Fitting a minibinder to a nitrogen fixation protein

This site on a nitrogen fixation protein from Alphaproteobacteria mixes nonpolar side chains with an exposed strand edge and arginine-bearing loops. Covering it displaces water, so a binder must bury hydrocarbon while finding partners for the polar groups it hides. All structures and binding outcomes here are computed predictions, not measurements.

The target sequence is: MTTRIDCPSAQPGSRTSRVFGVMTGPVSRRRVGYLTSTVEATPDLLAKSGDAKPTQVFRIAAPCAKSACRHFNGTCSLAQRVVDFLPPVVSALPPCQIRSTCRWYLEQGAEACLRCPQVTTDKADATEEEIRIADAGDNQPGPGPSGA

The starting 93-residue minibinder is: QNLAFFKKLIKWFRKLLKKAKKRKDIKGITVQIVDKNGETPNFIQQFRPDDYDYDYTDEEVAQILKNWAKIVKADIKEVTVKIGDDIYTKKSK

Predicted starting complex, target first:
Amino acid sequence: MTTRIDCPSAQPGSRTSRVFGVMTGPVSRRRVGYLTSTVEATPDLLAKSGDAKPTQVFRIAAPCAKSACRHFNGTCSLAQRVVDFLPPVVSALPPCQIRSTCRWYLEQGAEACLRCPQVTTDKADATEEEIRIADAGDNQPGPGPSGA
Amino acid sequence: QNLAFFKKLIKWFRKLLKKAKKRKDIKGITVQIVDKNGETPNFIQQFRPDDYDYDYTDEEVAQILKNWAKIVKADIKEVTVKIGDDIYTKKSK
């Protein structure tokens, strides 16, 4: 009956948070490398991020906060902005282990997935413009800003 | 993490990424990470052609390895890379 719906750009902090990808590549071309199975985002894992925030290294999935999420107004506005404003960065659907429950996929389909690998929840070297765009598009305790 | 092994692992993996870039007959590569405690892989990461159609520096590879070490919460003991039917393994002694 009730189907769990996940945000693919979540902040850590829930025991149900799972890592489904690891960021790879240079800062200017950062991409998600997908795991074949998710890994629990435990407090111990997150505390060991050292000099980088966990969201600069990992893509984290957690239950969609729905009405408690600033991006959610019946639908996820962040998912829409990903599709509307980011170019596709892969030529085929990536091997994402959370797709079947992913809010972005359920609302936007494959177009979100072709763009998702470039999204960094908490970009370490964001420019002032990127920070301003992310703030204008809502800040919230759930999903982080788009990598655009 | 054994620094000498880590430096060898960087060079080794970078060479394999270059090898994978030359392979036009495959859909991607698979990388398996094992820490010192596991009989099974801690995790497996897939790279698509788009992910290695890029000329990585040693520093960029080092960052990938550091990210993997964070997720396994231990020194990386072994890395296995599958490129098509070819399997390459690098182990710490």

Initially, Ile44 and Gln46 in the binder's second strand pair with the backbone of target Thr36 and Tyr34, while its third helix reaches from target Pro26 to a nonpolar patch around Phe58. Each candidate modifies the best design so far, and its substitutions carry forward only where stated.

The Q46G/E60R variant is predicted to be a far weaker binder than the starting design. Binder Gln46 had rested against target Thr36 and Pro95, and binder Glu60 against Pro26. Glycine may loosen the strand, and arginine reverses a charge near a basic loop, but the candidate cannot be placed reliably enough to tell.

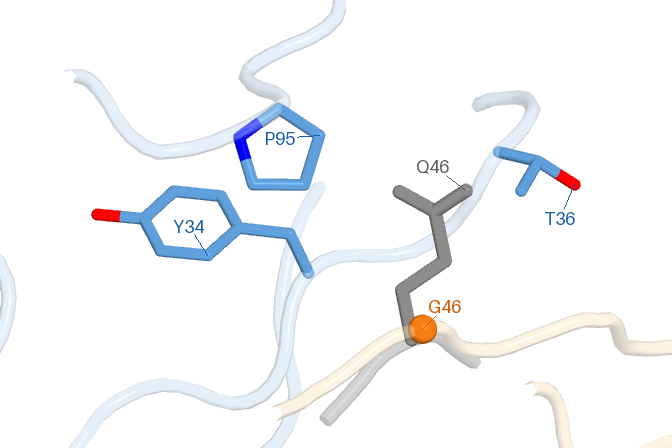
Q46G is overlaid on the earlier pose near target Tyr34, Thr36 and Pro95, with the old side chain gray, the new orange and target residues blue. Each close-up shows one of several predicted models, with close polar atoms joined by dashes; the text goes by what most predictions agree on, which may be fewer bonds.

Against the target, Q46R/E60Q is expected to perform far worse than the starting design. The same two positions change, and no dependable binding geometry emerges. The added net positive charge may suit this arginine-bearing site poorly.

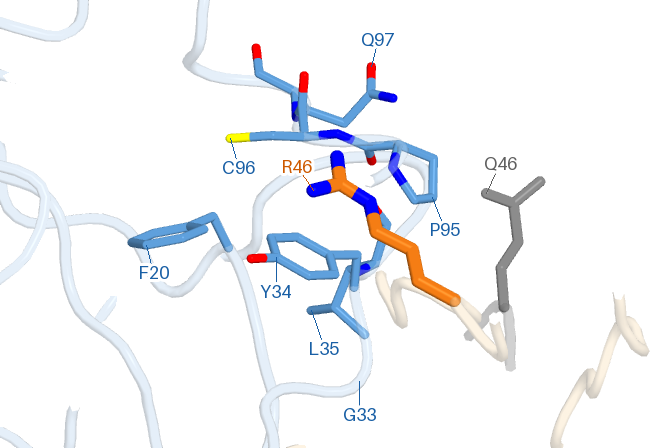
Q46R is overlaid near target Tyr34, Leu35 and Pro95.

When Q63D/K70S is introduced, predicted binding improves, and both third-helix substitutions carry forward. Binder Lys70 had touched target Ser49, whereas serine settles against Lys48 and Phe58. Removing a positive charge beside a target lysine plausibly helps. Binder position 63 has no persistent contact before or after, but may contribute too.

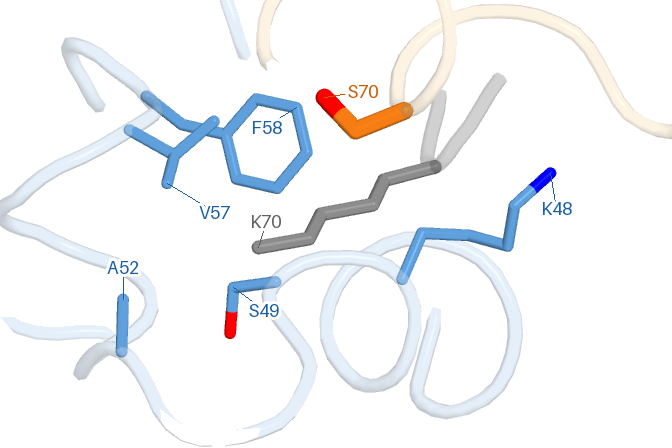
K70S is shown with target Lys48, Ser49 and Phe58.

The Q45E/E60D variant is modelled as a far weaker binder than the best design so far. Binder Gln45 has no stable partner at this stage, and Glu60 lies against target Pro26. With the candidate's placement uncertain, contacts do not explain the loss.

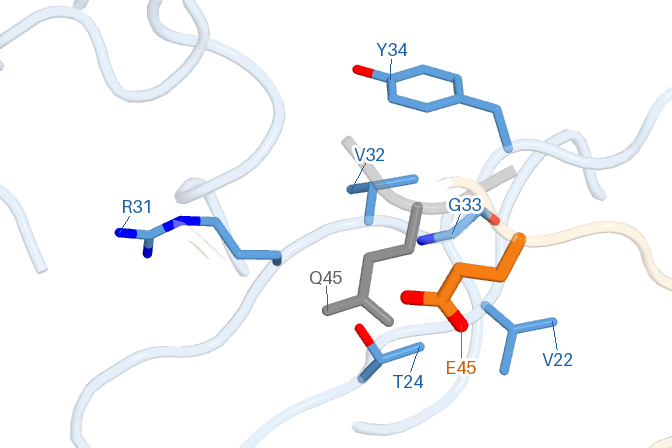
Q45E is overlaid near target Thr24, Arg31 and Gly33.

Q46Y/R48S/E60D is predicted to perform far worse against the target. Of the binder residues replaced, only Glu60 now holds a consistent contact, with target Pro26. The model finds no convincing arrangement, leaving the cause unresolved.

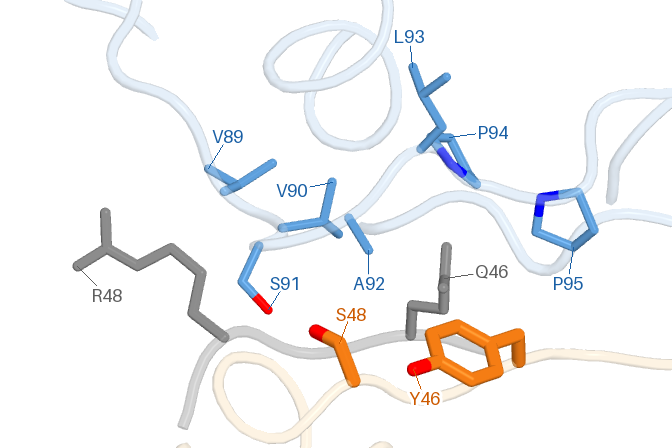
Q46Y/R48S is overlaid beside the target loop from Val89 to Pro95.

With F47V/V72I, computed binding declines. Binder Val47 sits more fully against target Val90 than phenylalanine did, but binder position 72 loses its backbone hydrogen bond to target Lys48. That loss may outweigh the added packing.

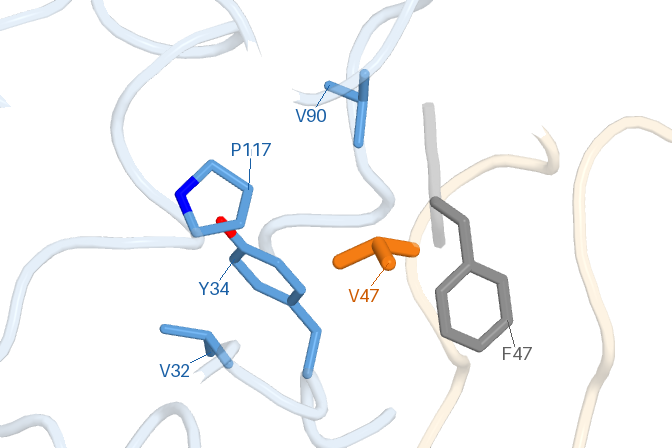
F47V is shown with target Tyr34, Val90 and Pro117.

The D51E/I71Q variant is expected to be a far weaker binder. Binder Asp51 had formed a salt bridge with target Arg29, and binder Ile71 had nestled against Leu35 and Leu45. The new geometry is uncertain, but burying a polar amide among leucines is probably costly, and lengthening the acid could disturb the bridge.

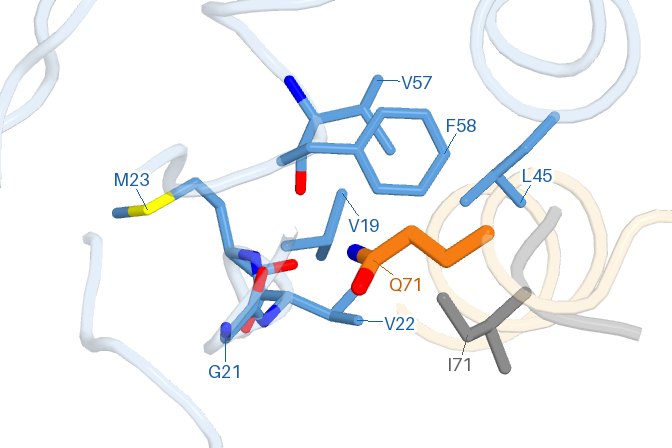
I71Q is overlaid among target Val19, Val22, Leu45 and Phe58.

Against the target, K27I/I44V/E60D performs far worse in the prediction. Beforehand, binder Lys27 has no lasting contact, Ile44 grazes target Gly33 and Tyr34, and binder Glu60 meets target Pro26. No trustworthy complex results, so no single substitution can be blamed.

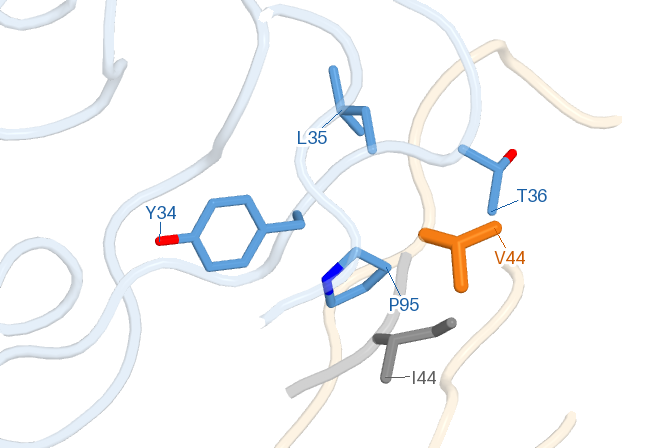
I44V is overlaid near target Tyr34, Thr36 and Pro95.

When R48F/W68A enters the best design so far, predicted binding declines. Binder Phe48 reaches target Val90 from a previously unengaged loop position, while Ala68 gives up tryptophan's contact with target Val22. The binder also shifts, and its Asn67 loses a hydrogen bond to the backbone of target Met23, suggesting a less well seated helix.

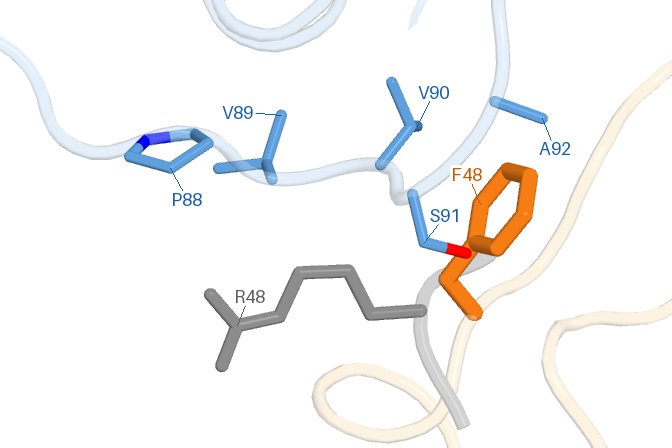
R48F is shown with target Val89, Val90 and Ser91.

The P49E/E60D/I71F variant is predicted to be a stronger binder, and all three substitutions are kept. Binder Phe71 retains isoleucine's contacts with target Leu35 and Leu45 and extends to Val19, Val22, Val39 and Phe58. The larger ring probably fills this nonpolar pocket better, though it is not tested alone. Binder Glu49 only brushes target Val89, and binder Asp63 gains a salt bridge to Arg30. Binder Asp60 still meets target Pro26, showing that a substitution seen in weaker candidates can be acceptable in other company.

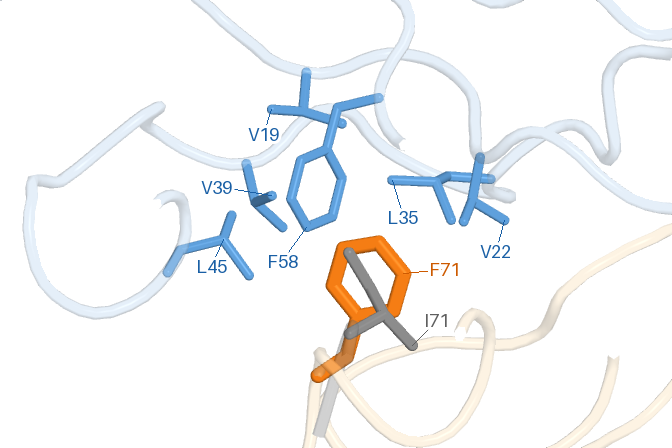
I71F is shown among target Val19, Val22, Leu35, Val39, Leu45 and Phe58.

Q46L/E49L/K66R is computed to perform far worse than the best design so far. Binder Leu46 gains packing against target Pro95, binder Leu49 loses a glancing contact with Val89, and binder position 66 stays unengaged. These modest changes do not account for so large a drop.

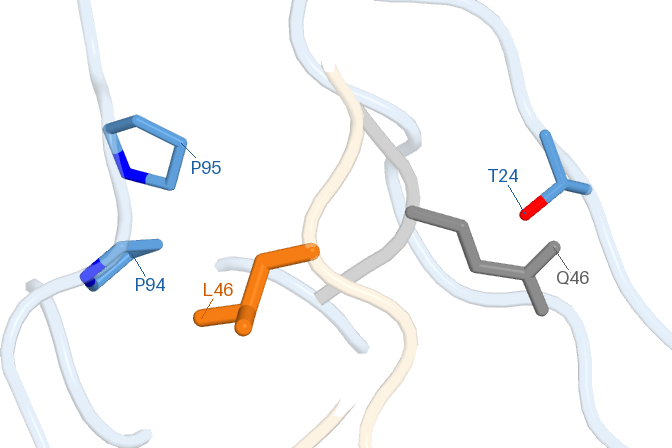
Q46L is shown with target Pro94 and Pro95.

With Y52M/N67G, predicted binding falls sharply. Binder position 52 has no regular partner either way, but Asn67 had hydrogen-bonded to the backbone of target Met23 and leaned on Val57. Glycine merely skims target Val22 and Thr24, and the salt bridge to Arg30 also disappears. Losing the amide while making the helix more flexible is a likely explanation.

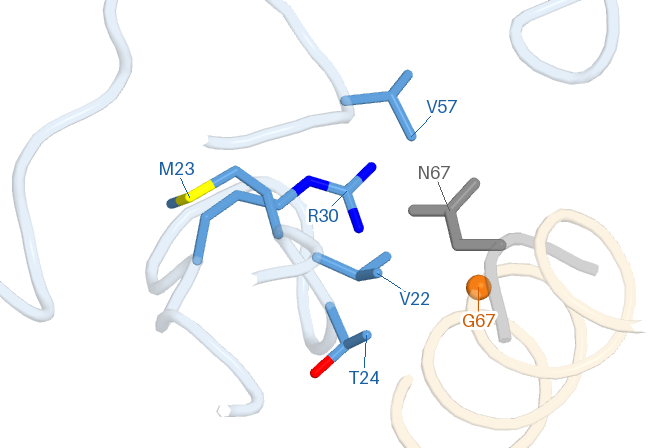
N67G is shown with target Val22, Met23, Thr24 and Val57.

The R48L/E49A variant is modelled as a far weaker binder. Both positions touch the target only lightly around Val89 and Val90, before and after. Farther away, binder Asn67 and Ser70 lose contact with target Val57 and Phe58, so the harm may be indirect.

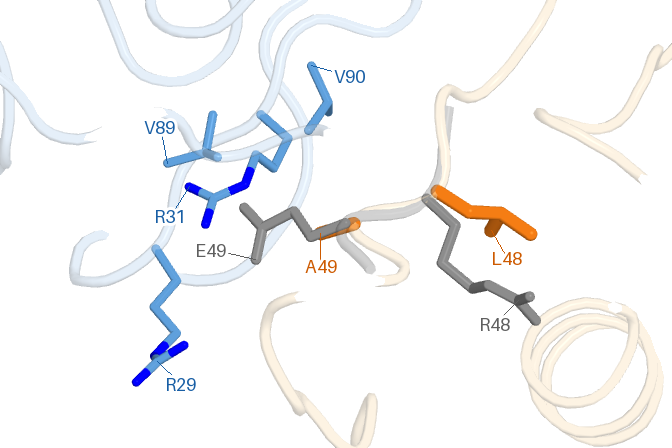
R48L/E49A is shown with target Arg29, Arg31, Val89 and Val90.

Against the target, Y56H/A69V is expected to perform far worse. Binder Tyr56 had covered target Pro26, and binder Ala69 had just reached target Lys48. Histidine may cover proline less well, and valine is less favorable in helices, but there is no reliable pose to confirm either idea.

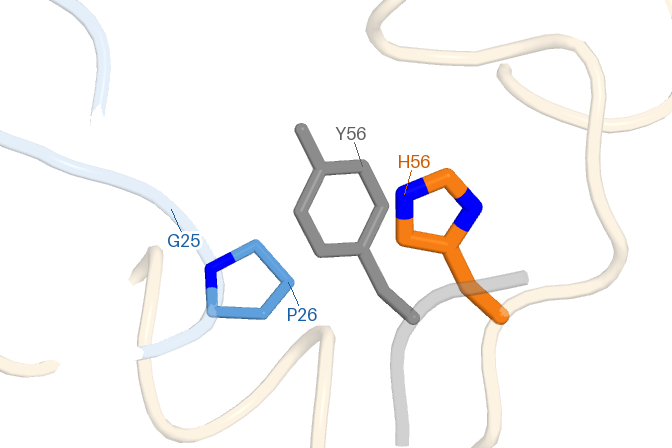
Y56H is overlaid beside target Gly25 and Pro26.

When P41V/W68A is introduced, predicted binding improves greatly, and both substitutions carry forward. Binder Val41 makes a new, faint contact with target Leu35. Binder Ala68 grazes target Val22, where tryptophan had grazed Val22 and Thr24. Elsewhere, binder Phe43 and Glu59 gain packing against target Thr24 and Val27. Replacing proline may regularize the strand, and removing bulk may let the helix settle. W68A also appears in an earlier, weaker candidate, so it guarantees no gain by itself.

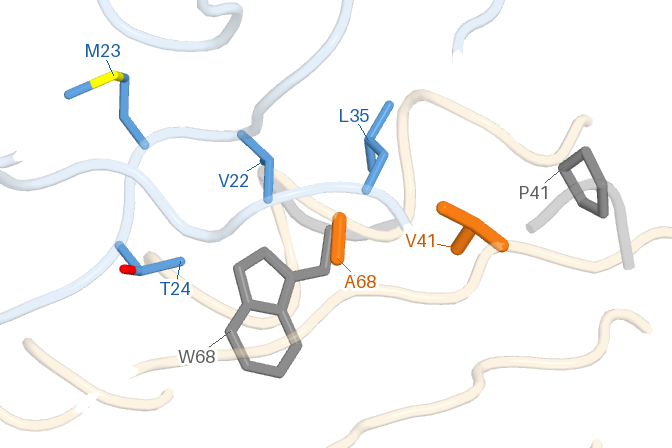
P41V/W68A is shown with target Val22, Thr24 and Leu35.

The Q32E/Q45E/R48Y variant is predicted to bind about as well as the best design so far, and is not kept. Binder Arg48 had sat near the like charges of target Arg29 and Arg31. Tyrosine removes that repulsion, packs more widely and hydrogen-bonds to the backbone of target Pro117 and Gln118. Binder position 45 loosens against target Thr24, and binder position 32 stays uninvolved. The contacts leave the lack of gain unexplained.

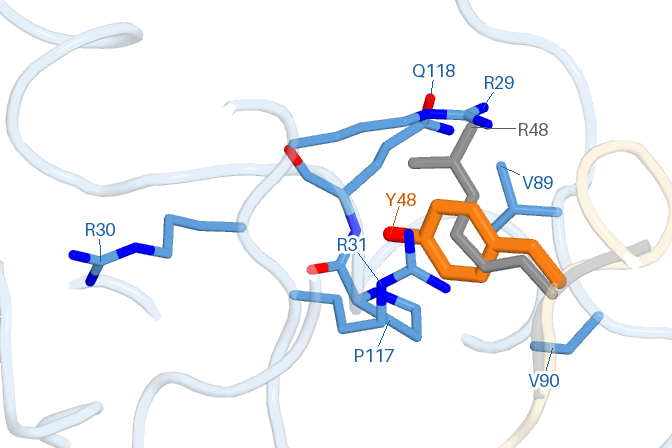
R48Y is shown with target Arg29, Arg31, Pro117 and Gln118.

Q45E/R48Y/L65F performs on par with the best design so far in the model, and is also set aside. Binder Glu45 trades packing for hydrogen bonds to target Thr24 and the Gly25 backbone. Binder Tyr48 again reaches target Gln118, while binder position 65 makes no sustained contact. The cost of stripping water from polar groups may offset the new bonds.

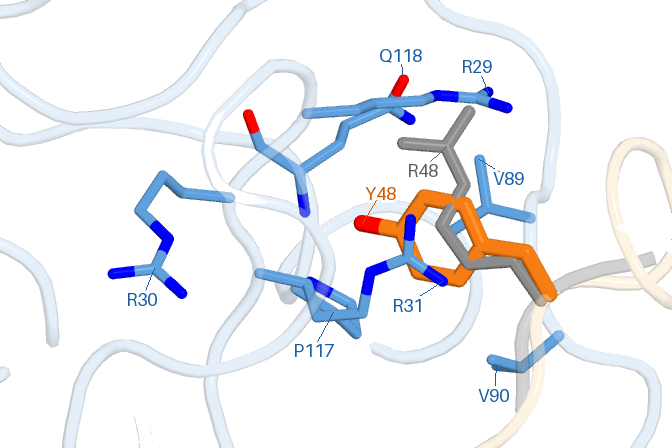
R48Y is shown with target Val89, Val90, Pro117 and Gln118.

The best design overall carries P41V/P49E/E60D/Q63D/W68A/K70S/I71F and is predicted to bind far better than the start, with a confidently modelled interface. Its sequence is: QNLAFFKKLIKWFRKLLKKAKKRKDIKGITVQIVDKNGETVNFIQQFREDDYDYDYTDEDVADILKNAASFVKADIKEVTVKIGDDIYTKKSK

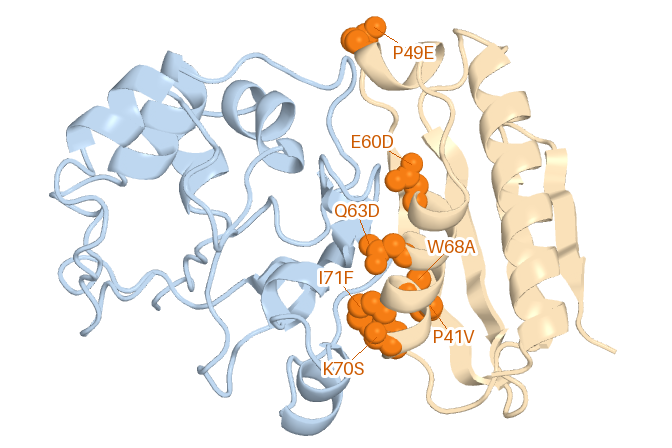
The final complex shows the target in pale blue and the binder in pale orange, with side chains that differ from the start as orange spheres.

The predictions favor a binder that pairs with the target's strand edge and fills the neighboring pocket. In the final model, binder Asn42 and Ile44 bond to the backbone of target Thr36 and Tyr34, with aromatic Phe43 packing alongside. The binder's third helix supplies a large nonpolar ring at 71, small side chains at 68 and 70, and an amide at 67 for the backbone of target Met23. Binder Tyr54 and Tyr56 cover target Pro26, while binder Asp50, Asp51 and Asp63 meet target Arg29, Arg31 and Arg30, respectively.

The predictions disfavor candidates with glycine in the contacting strand or helix, a polar residue at binder position 71, or replacements for binder Gln46 or Tyr56. Because the substitutions come in groups, these preferences remain inferences, and extra contacts alone do not ensure stronger predicted binding.